The starting design is a 63-residue minibinder whose two helices lie against a cupin domain-containing protein from Nocardioides.

Target sequence: MTTTDLNGDLTWIEHTVSGSDKPTRMVMLHASAERNTRTVLVEFPPSWTRDAVGHQPSGEEMVILAGSLSISGHTAPAGSYLLVEPRATRSATSVEDGTRALVWFSGPGGGWTDGSAEDAGAITTGPVEVGLSRAPSDRMPGSVSVHIDLAEQTFPTDVDVLWTDHGRWAHVASGDVVPGLTGTAVVRHWG

Starting binder sequence: MTEEEKRKKRKEIIEEMIRLMSQVISQVLRRYKNGDPEGLKEELQNYFLFLNFFIEDALEDIK

Here is the predicted structure of the unmutated complex.
Amino acid sequence: MTTTDLNGDLTWIEHTVSGSDKPTRMVMLHASAERNTRTVLVEFPPSWTRDAVGHQPSGEEMVILAGSLSISGHTAPAGSYLLVEPRATRSATSVEDGTRALVWFSGPGGGWTDGSAEDAGAITTGPVEVGLSRAPSDRMPGSVSVHIDLAEQTFPTDVDVLWTDHGRWAHVASGDVVPGLTGTAVVRHWG
Amino acid sequence: MTEEEKRKKRKEIIEEMIRLMSQVISQVLRRYKNGDPEGLKEELQNYFLFLNFFIEDALEDIK
């Protein structure tokens, strides 16, 4: 079982997110055709903004690794978890210089619609710490949990594990061994 | 959307796809030359899936 050093040598590409003012750098860490989900490491350029007001059908979750991201009046500094539910109204998006995030996409990209949806989801944020969790729901399948000193173990579903203190990440298939590392671990359960 | 707008959008999608593919190829070559390629296979597979779905989704949106 091999983990990825998020500060190591990675395969970066640049892409301009629709409605934003300049390109971001990103690494496609994992993609699942079956779930149509992705895990993406993102680095934002200085003074990046997305001024468009709108929404997308798919939800996103992220952990802010450095800097700070603001969206729709919420501010998520480094060490925060941010949830953007399906069709949540996204507005006034900006970053502090040096912002990096690990992003979990829960469905297909695209599908931007201007304005607000009648069934708009919520945007929430909070510090990454034990006690933080996200339960499965009709809007957001899978779950998230936070652990200290996550023991070596297996999970019944595919998982992503982000060890925030080490800057390390792994995707681990159901039944394969997740290594035990010290510090804070954020686990995205895909099932 | 007008036919002219669709044609322009298709051109932009193709140009962006080419730009993304070129970046992936360049980065993979750089990393292969500079290090152990063990994890590189999984990265290539992830980008292949992404690029394949990118073009299919984008062209469907302007059908």
């Amino acid at each position: 079982m091999t983990t990825t050093d998020l500060n190591g040598d990675l395969t970066w590409i640049e892409h301009t997110v629709s409605g934003s003012d300049k390109p971001t750098r990103m690494v496609m860490l994992h993609a699942s055709a079956e779930r149509n989900t992705r895990t993406v490491l993102v680095e934002f350029p200085p003074s990046w903004t997305r001024d468009a007001v709108g929404h997308q059908p798919s939800g996103e979750e992220m952990v802010i690794l450095a800097g700070s991201l603001s969206i729709s009046g919420h501010t998520a500094p480094a060490g925060s978890y941010l949830l953007v539910e399906p069709r949540a109204t996204r507005s006034a998006t900006s970053v502090e210089d040096g912002t990096r995030a690990l992003v979990w996409f829960s469905g297909p990209g695209g599908g931007w619609t201007d304005g607000s949806a009648e069934d708009a989801g919520a945007i929430t944020t909070g510090p990454v710490e034990v006690g933080l969790s996200r339960a499965p729901s009709d809007r957001m399948p899978g779950s998230v949990s936070v652990h200290i000193d996550l023991a070596e173990q297996t999970f019944p579903t595919d998982v992503d594990v982000l060890w925030t203190d080490h800057g390390r990440w792994a995707h681990v298939a159901s039944g394969d061994v997740v290594p035990g590392l010290t510090g804070t671990a954020v686990v995205r359960h895909w099932g | 959307m007008t036919e002219e707008e669709k044609r322009k959008k298709r051109k932009e999608i193709i140009e962006e796809m080419i730009r993304l593919m070129s970046q992936v190829i360049s980065q993979v070559l750089r990393r292969y030359k500079n290090g152990d390629p063990e994890g590189l296979k999984e990265e290539l597979q992830n980008y292949f899936l992404f690029l394949n779905f990118f073009i299919e989704d984008a062209l469907e949106d302007i059908k």

All structures and binding effects described here come from computation and have yet to be checked by experiment.

Helix 1 follows the target's stretch from D9 to H15. Binder R30 and R31 form salt bridges with target D9, while binder Q23 hydrogen-bonds to the backbone of target E14. On helix 2, binder Y47 packs against target T11, I13 and M28 and hydrogen-bonds to the backbone of T11 and M28. Further along, binder L49, F50 and F53 rest on target A31, M28 and A33, respectively. Every substitution below is in the binder, and the starting design is the first working design.

Trial 1 makes L20Y and L49Y, and predicted binding is far weaker. Binder L20 only grazes target I13 to H15, while L49 packs on target A31. With both tyrosines, no reliable pose emerges. The larger rings may crowd the interface, though either could be responsible. The pair is dropped.

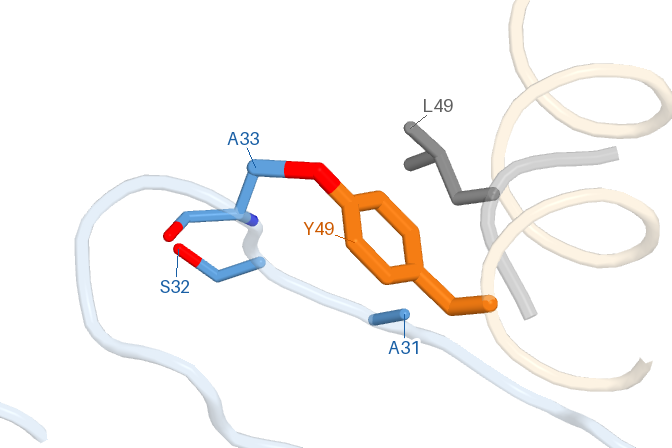
L49Y beside target A31, S32 and A33, with the old side chain in gray, the new one in orange and target residues in blue. Throughout, dashed lines are the polar contacts of just the one model drawn; only those that persist from model to model count as bonds in the text.

Trial 2, R31T with L40N, ranks lower and is set aside. Binder R31 has a salt bridge to target D9 and hydrogen bonds to the D9 backbone and T11, whereas threonine keeps no lasting contact, probably because it is too short. Position 40 goes from brushing target T11 to no consistent contact. Binder R30 and N46 also lose backbone hydrogen bonds, and new contacts, including a salt bridge from binder D57 to target R38, evidently do not compensate.

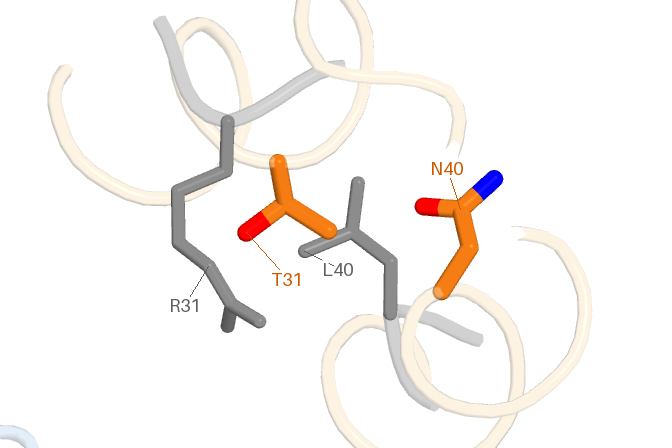
R31T and L40N, with the old binder overlaid on the new pose and no target residue near enough to draw.

In trial 3, R31S and Y47L, predicted affinity falls sharply. The variant has no dependable pose and is discarded. Serine lacks the reach and charge that arginine brings to target D9, and leucine cannot make tyrosine's hydrogen bonds to the target backbone. Removing an anchor from each helix at once is a plausible cause.

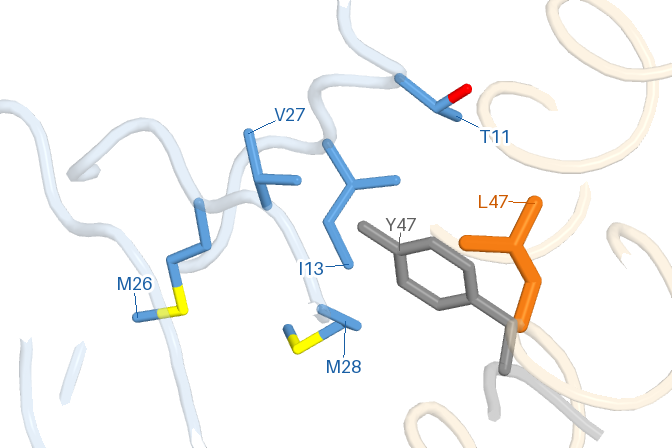
Y47L among target T11, I13, M26, V27 and M28.

Trial 4 combines Y47F and L49E and is predicted to bind much worse. Again the binder cannot be placed with confidence. Phenylalanine keeps the ring but lacks the hydroxyl that can bond to the target backbone, while glutamate puts a charge where leucine covers target A31. Either could be costly, and neither is kept.

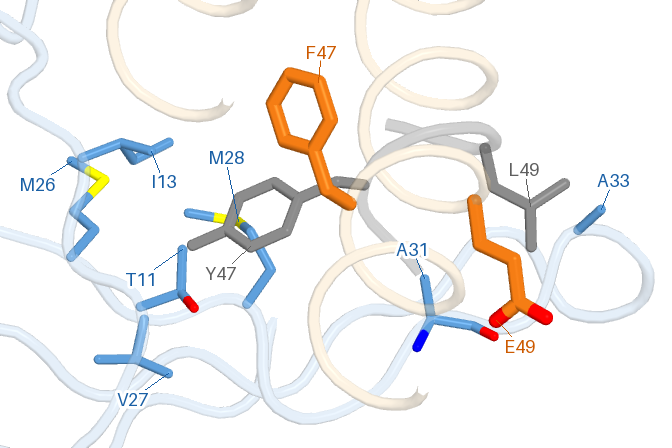
Y47F and L49E with target T11, I13, M26 to M28, A31 and A33.

With G39R and F53M in trial 5, predicted affinity rises. Where binder F53 packs only on target A33, methionine spreads across target A31, S32, A33, N36 and R38, suggesting that a flexible chain suits this uneven patch. The new R39 lightly touches target T4, D9 and L10, which glycine does not. Binder Q27 also gains packing and a backbone hydrogen bond at target W12, and binder F50 reaches target R38. Both substitutions enter the working design.

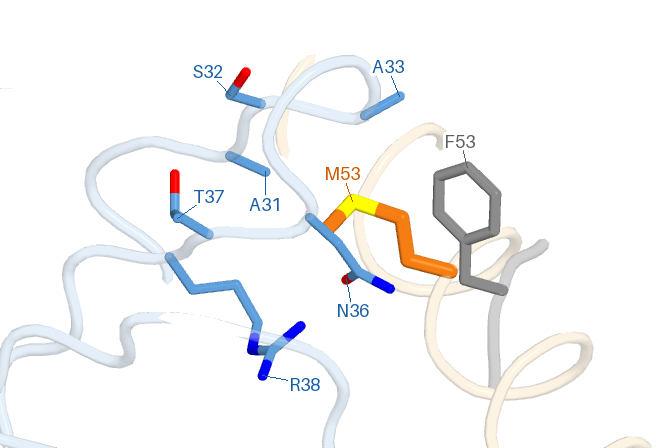
F53M against target A31 to A33 and N36 to R38.

Trial 6 introduces Q27L and R31Y and ranks far lower. Binder Q27 packs on target T11 and W12 and bonds to the W12 backbone, and R31 holds target D9 to T11. Neither replacement maintains a contact. The pose shifts, and binder R30 loses its salt bridge to target D9. This stretch seems to need flexible polar partners, and the working design stays as it is.

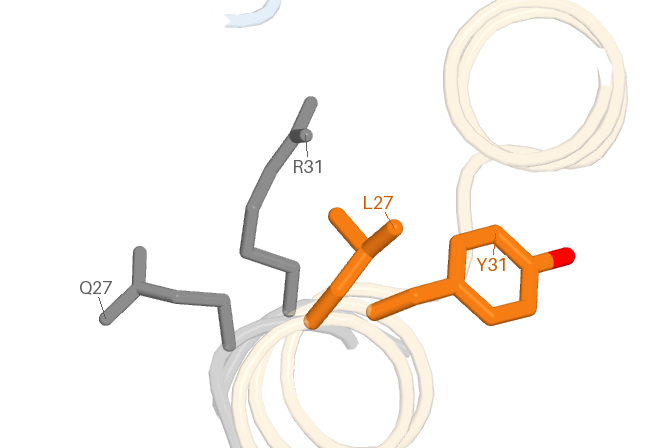
R31Y and Q27L, with the old binder superimposed on the new pose and no target residue within drawing range.

Predicted binding is also much weaker in trial 7, which makes Q27V and M53V. Binder V27 still touches target T11 but loses W12, and V53 retains only target R38 from methionine's broad patch. Binder F50 picks up packing on target I13, H15 and M26, but R19 and R30 on helix 1 lose backbone hydrogen bonds. Valine is probably too short at one or both sites, and the pair is rejected.

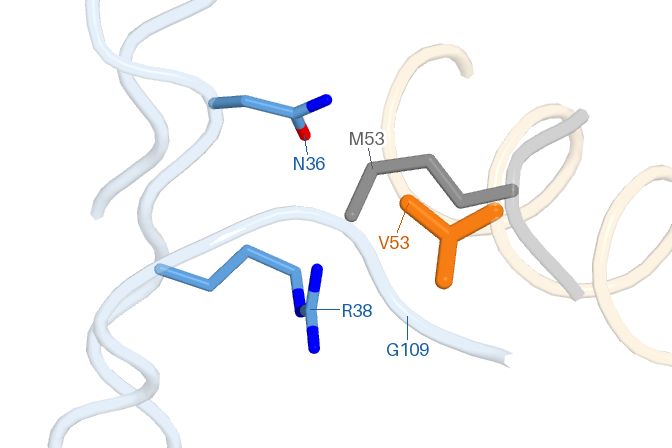
M53V near target N36, R38 and G109, with the old binder overlaid on the new pose.

Trial 8, Q23I with E43Q, is predicted to bind far worse, yields no credible pose and is dropped. Isoleucine cannot reproduce the side-chain hydrogen bonding available to binder Q23 at the target's E14 backbone. Glutamine at 43 can still hydrogen-bond, but lacks the charge of the glutamate that engages target T11. The two effects cannot be separated.

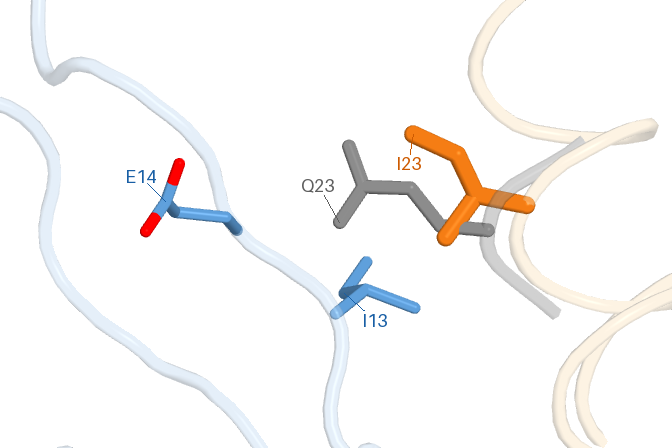
Q23I beside target I13 and E14.

Trial 9 makes L40A and A58S, and the design ranks higher. Neither position has a steady contact with the target, before or after. Elsewhere, binder R39 gains a hydrogen bond to the backbone of target D9, while binder Q23, R30 and R31 each give up some contact. These changes do not readily explain the gain. Both substitutions are carried forward.

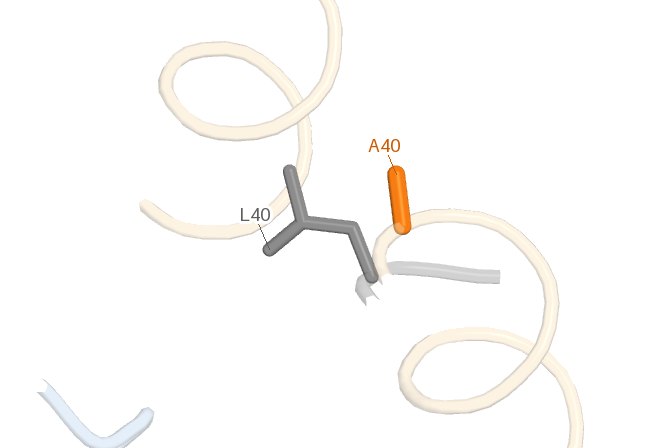
L40A, with no target residue close enough to show.

K33L and D61E, in trial 10, lower the predicted affinity. Binder position 33 stays clear of the target either way. Binder E61 preserves aspartate's packing on target G110 and its hydrogen bond to the G111 backbone, and adds packing on G111. The contacts offer no clear reason for the decline, and the pair is not adopted.

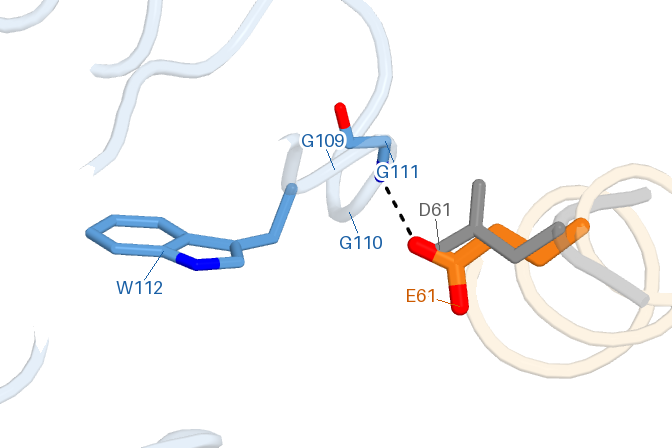
D61E alongside target G109, G110, G111 and W112.

Trial 11 pairs Y47N with M53F and ranks much lower. Binder N47 keeps only the packing on target M28, losing target T11, I13 and both backbone hydrogen bonds. Binder F53 covers much the same patch as methionine, trading target A31 for A33. The loss of tyrosine is therefore the likelier cause, though it is not tested alone. The working design is unchanged.

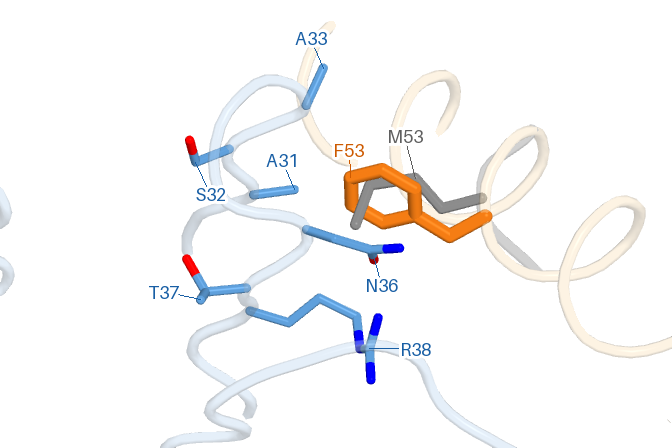
M53F against target A31 to A33 and N36 to R38.

Trial 12 brings R31K and L49I, and predicted binding is stronger. Binder K31 gives up the salt bridge to target D9, but keeps the hydrogen bonds to T11 and the D9 and L10 backbone, and adds packing on L10. This suggests that a long hydrogen-bond donor matters more here than the salt bridge itself. Binder I49 extends its packing from target A31 to A33, and binder N46 gains packing on target H30. The pair joins the working design.

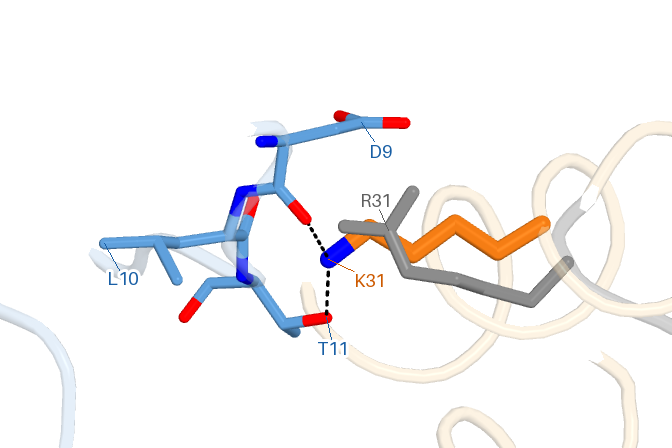
R31K next to target D9, L10 and T11.

Trial 13, R39Y with Y47W, is predicted to bind worse. Binder R39 now hydrogen-bonds to target T4, a contact that tyrosine loses. Binder W47 packs on target T11, I13 and M28 and adds V27, but makes neither of Y47's backbone hydrogen bonds. Binder F50 also loses target I13. Extra aromatic surface appears to be a poor exchange for these polar contacts, and neither substitution is retained.

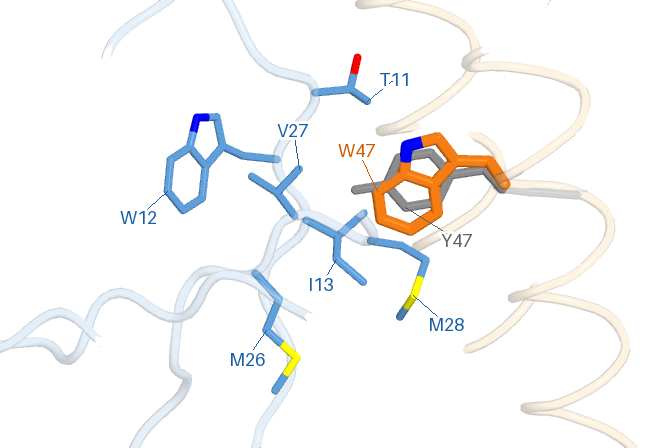
Y47W among target T11 to I13 and M26 to M28.

In trial 14, Q23K and D61E, predicted affinity falls. Binder Q23 packs on target I13 and bonds to the E14 backbone, whereas lysine merely skims target W12. Binder E61 makes the same contacts as aspartate. Packing is also lost between binder E16 and target H15, and between binder M53 and target S32 and A33. The contacts point mainly to position 23, and the pair is left out.

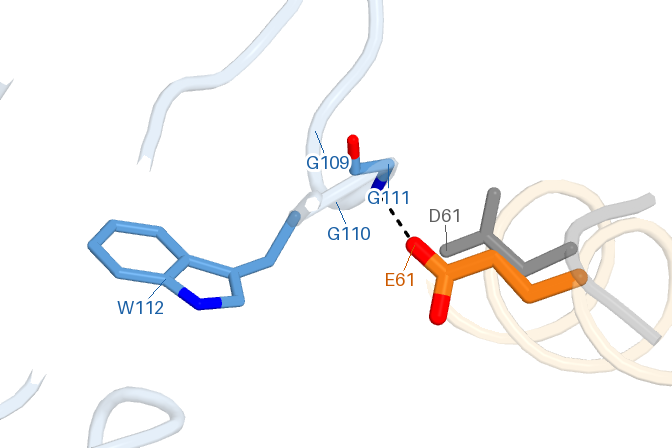
D61E with target G109 to W112.

Trial 15 makes S22K and Q23K, ranks lower and is not kept. Binder position 22 has no stable contact with either side chain. K23 again loses the backbone hydrogen bond, only grazing target W12 and E14, and binder E16 again loses its packing on target H15. The same pattern with two different partner substitutions suggests that glutamine fits this strand better than lysine.

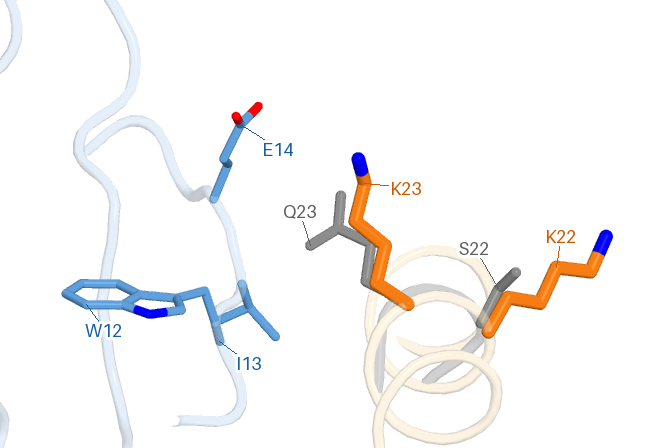
Q23K and S22K near target W12, I13 and E14.

The best design overall is the one from trial 12, carrying R31K, G39R, L40A, L49I, F53M and A58S. It has a confidently modelled interface and is predicted to bind far better than the start.

Final binder sequence: MTEEEKRKKRKEIIEEMIRLMSQVISQVLRKYKNGDPERAKEELQNYFIFLNMFIEDSLEDIK

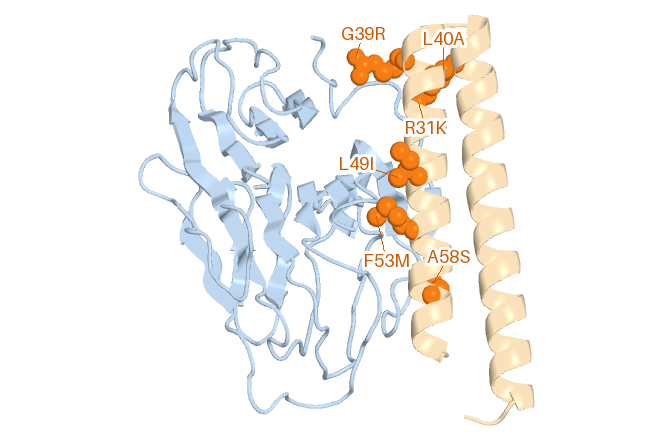
The whole final complex, with the target in pale blue, the binder in pale orange and side chains that differ from the start as orange spheres.

The predictions favor a binder that hydrogen-bonds to this target's exposed backbone and packs closely around those bonds, although paired substitutions leave each position's share uncertain. On helix 1, that means glutamines at 23 and 27 for target E14 and W12, arginine at 30 for target D9, and lysine or arginine at 31 for target D9 to T11. On helix 2, Y47 appears central, supplying both a ring and a hydroxyl, and every variant that replaces it ranks lower. Binder R39, E43 and N46 add polar contacts, and D57 and D61 reach the target's P108 to G111 loop.

For packing, the predictions favor a medium aliphatic residue at binder position 49 over target A31 and A33, phenylalanine at 50 against target I13, M28 and R38, and a long, flexible methionine at 53. They argue against short or aromatic residues at 31, aliphatic replacements for either glutamine, lysine at 23, tyrosine or glutamate at 49, and valine at 53.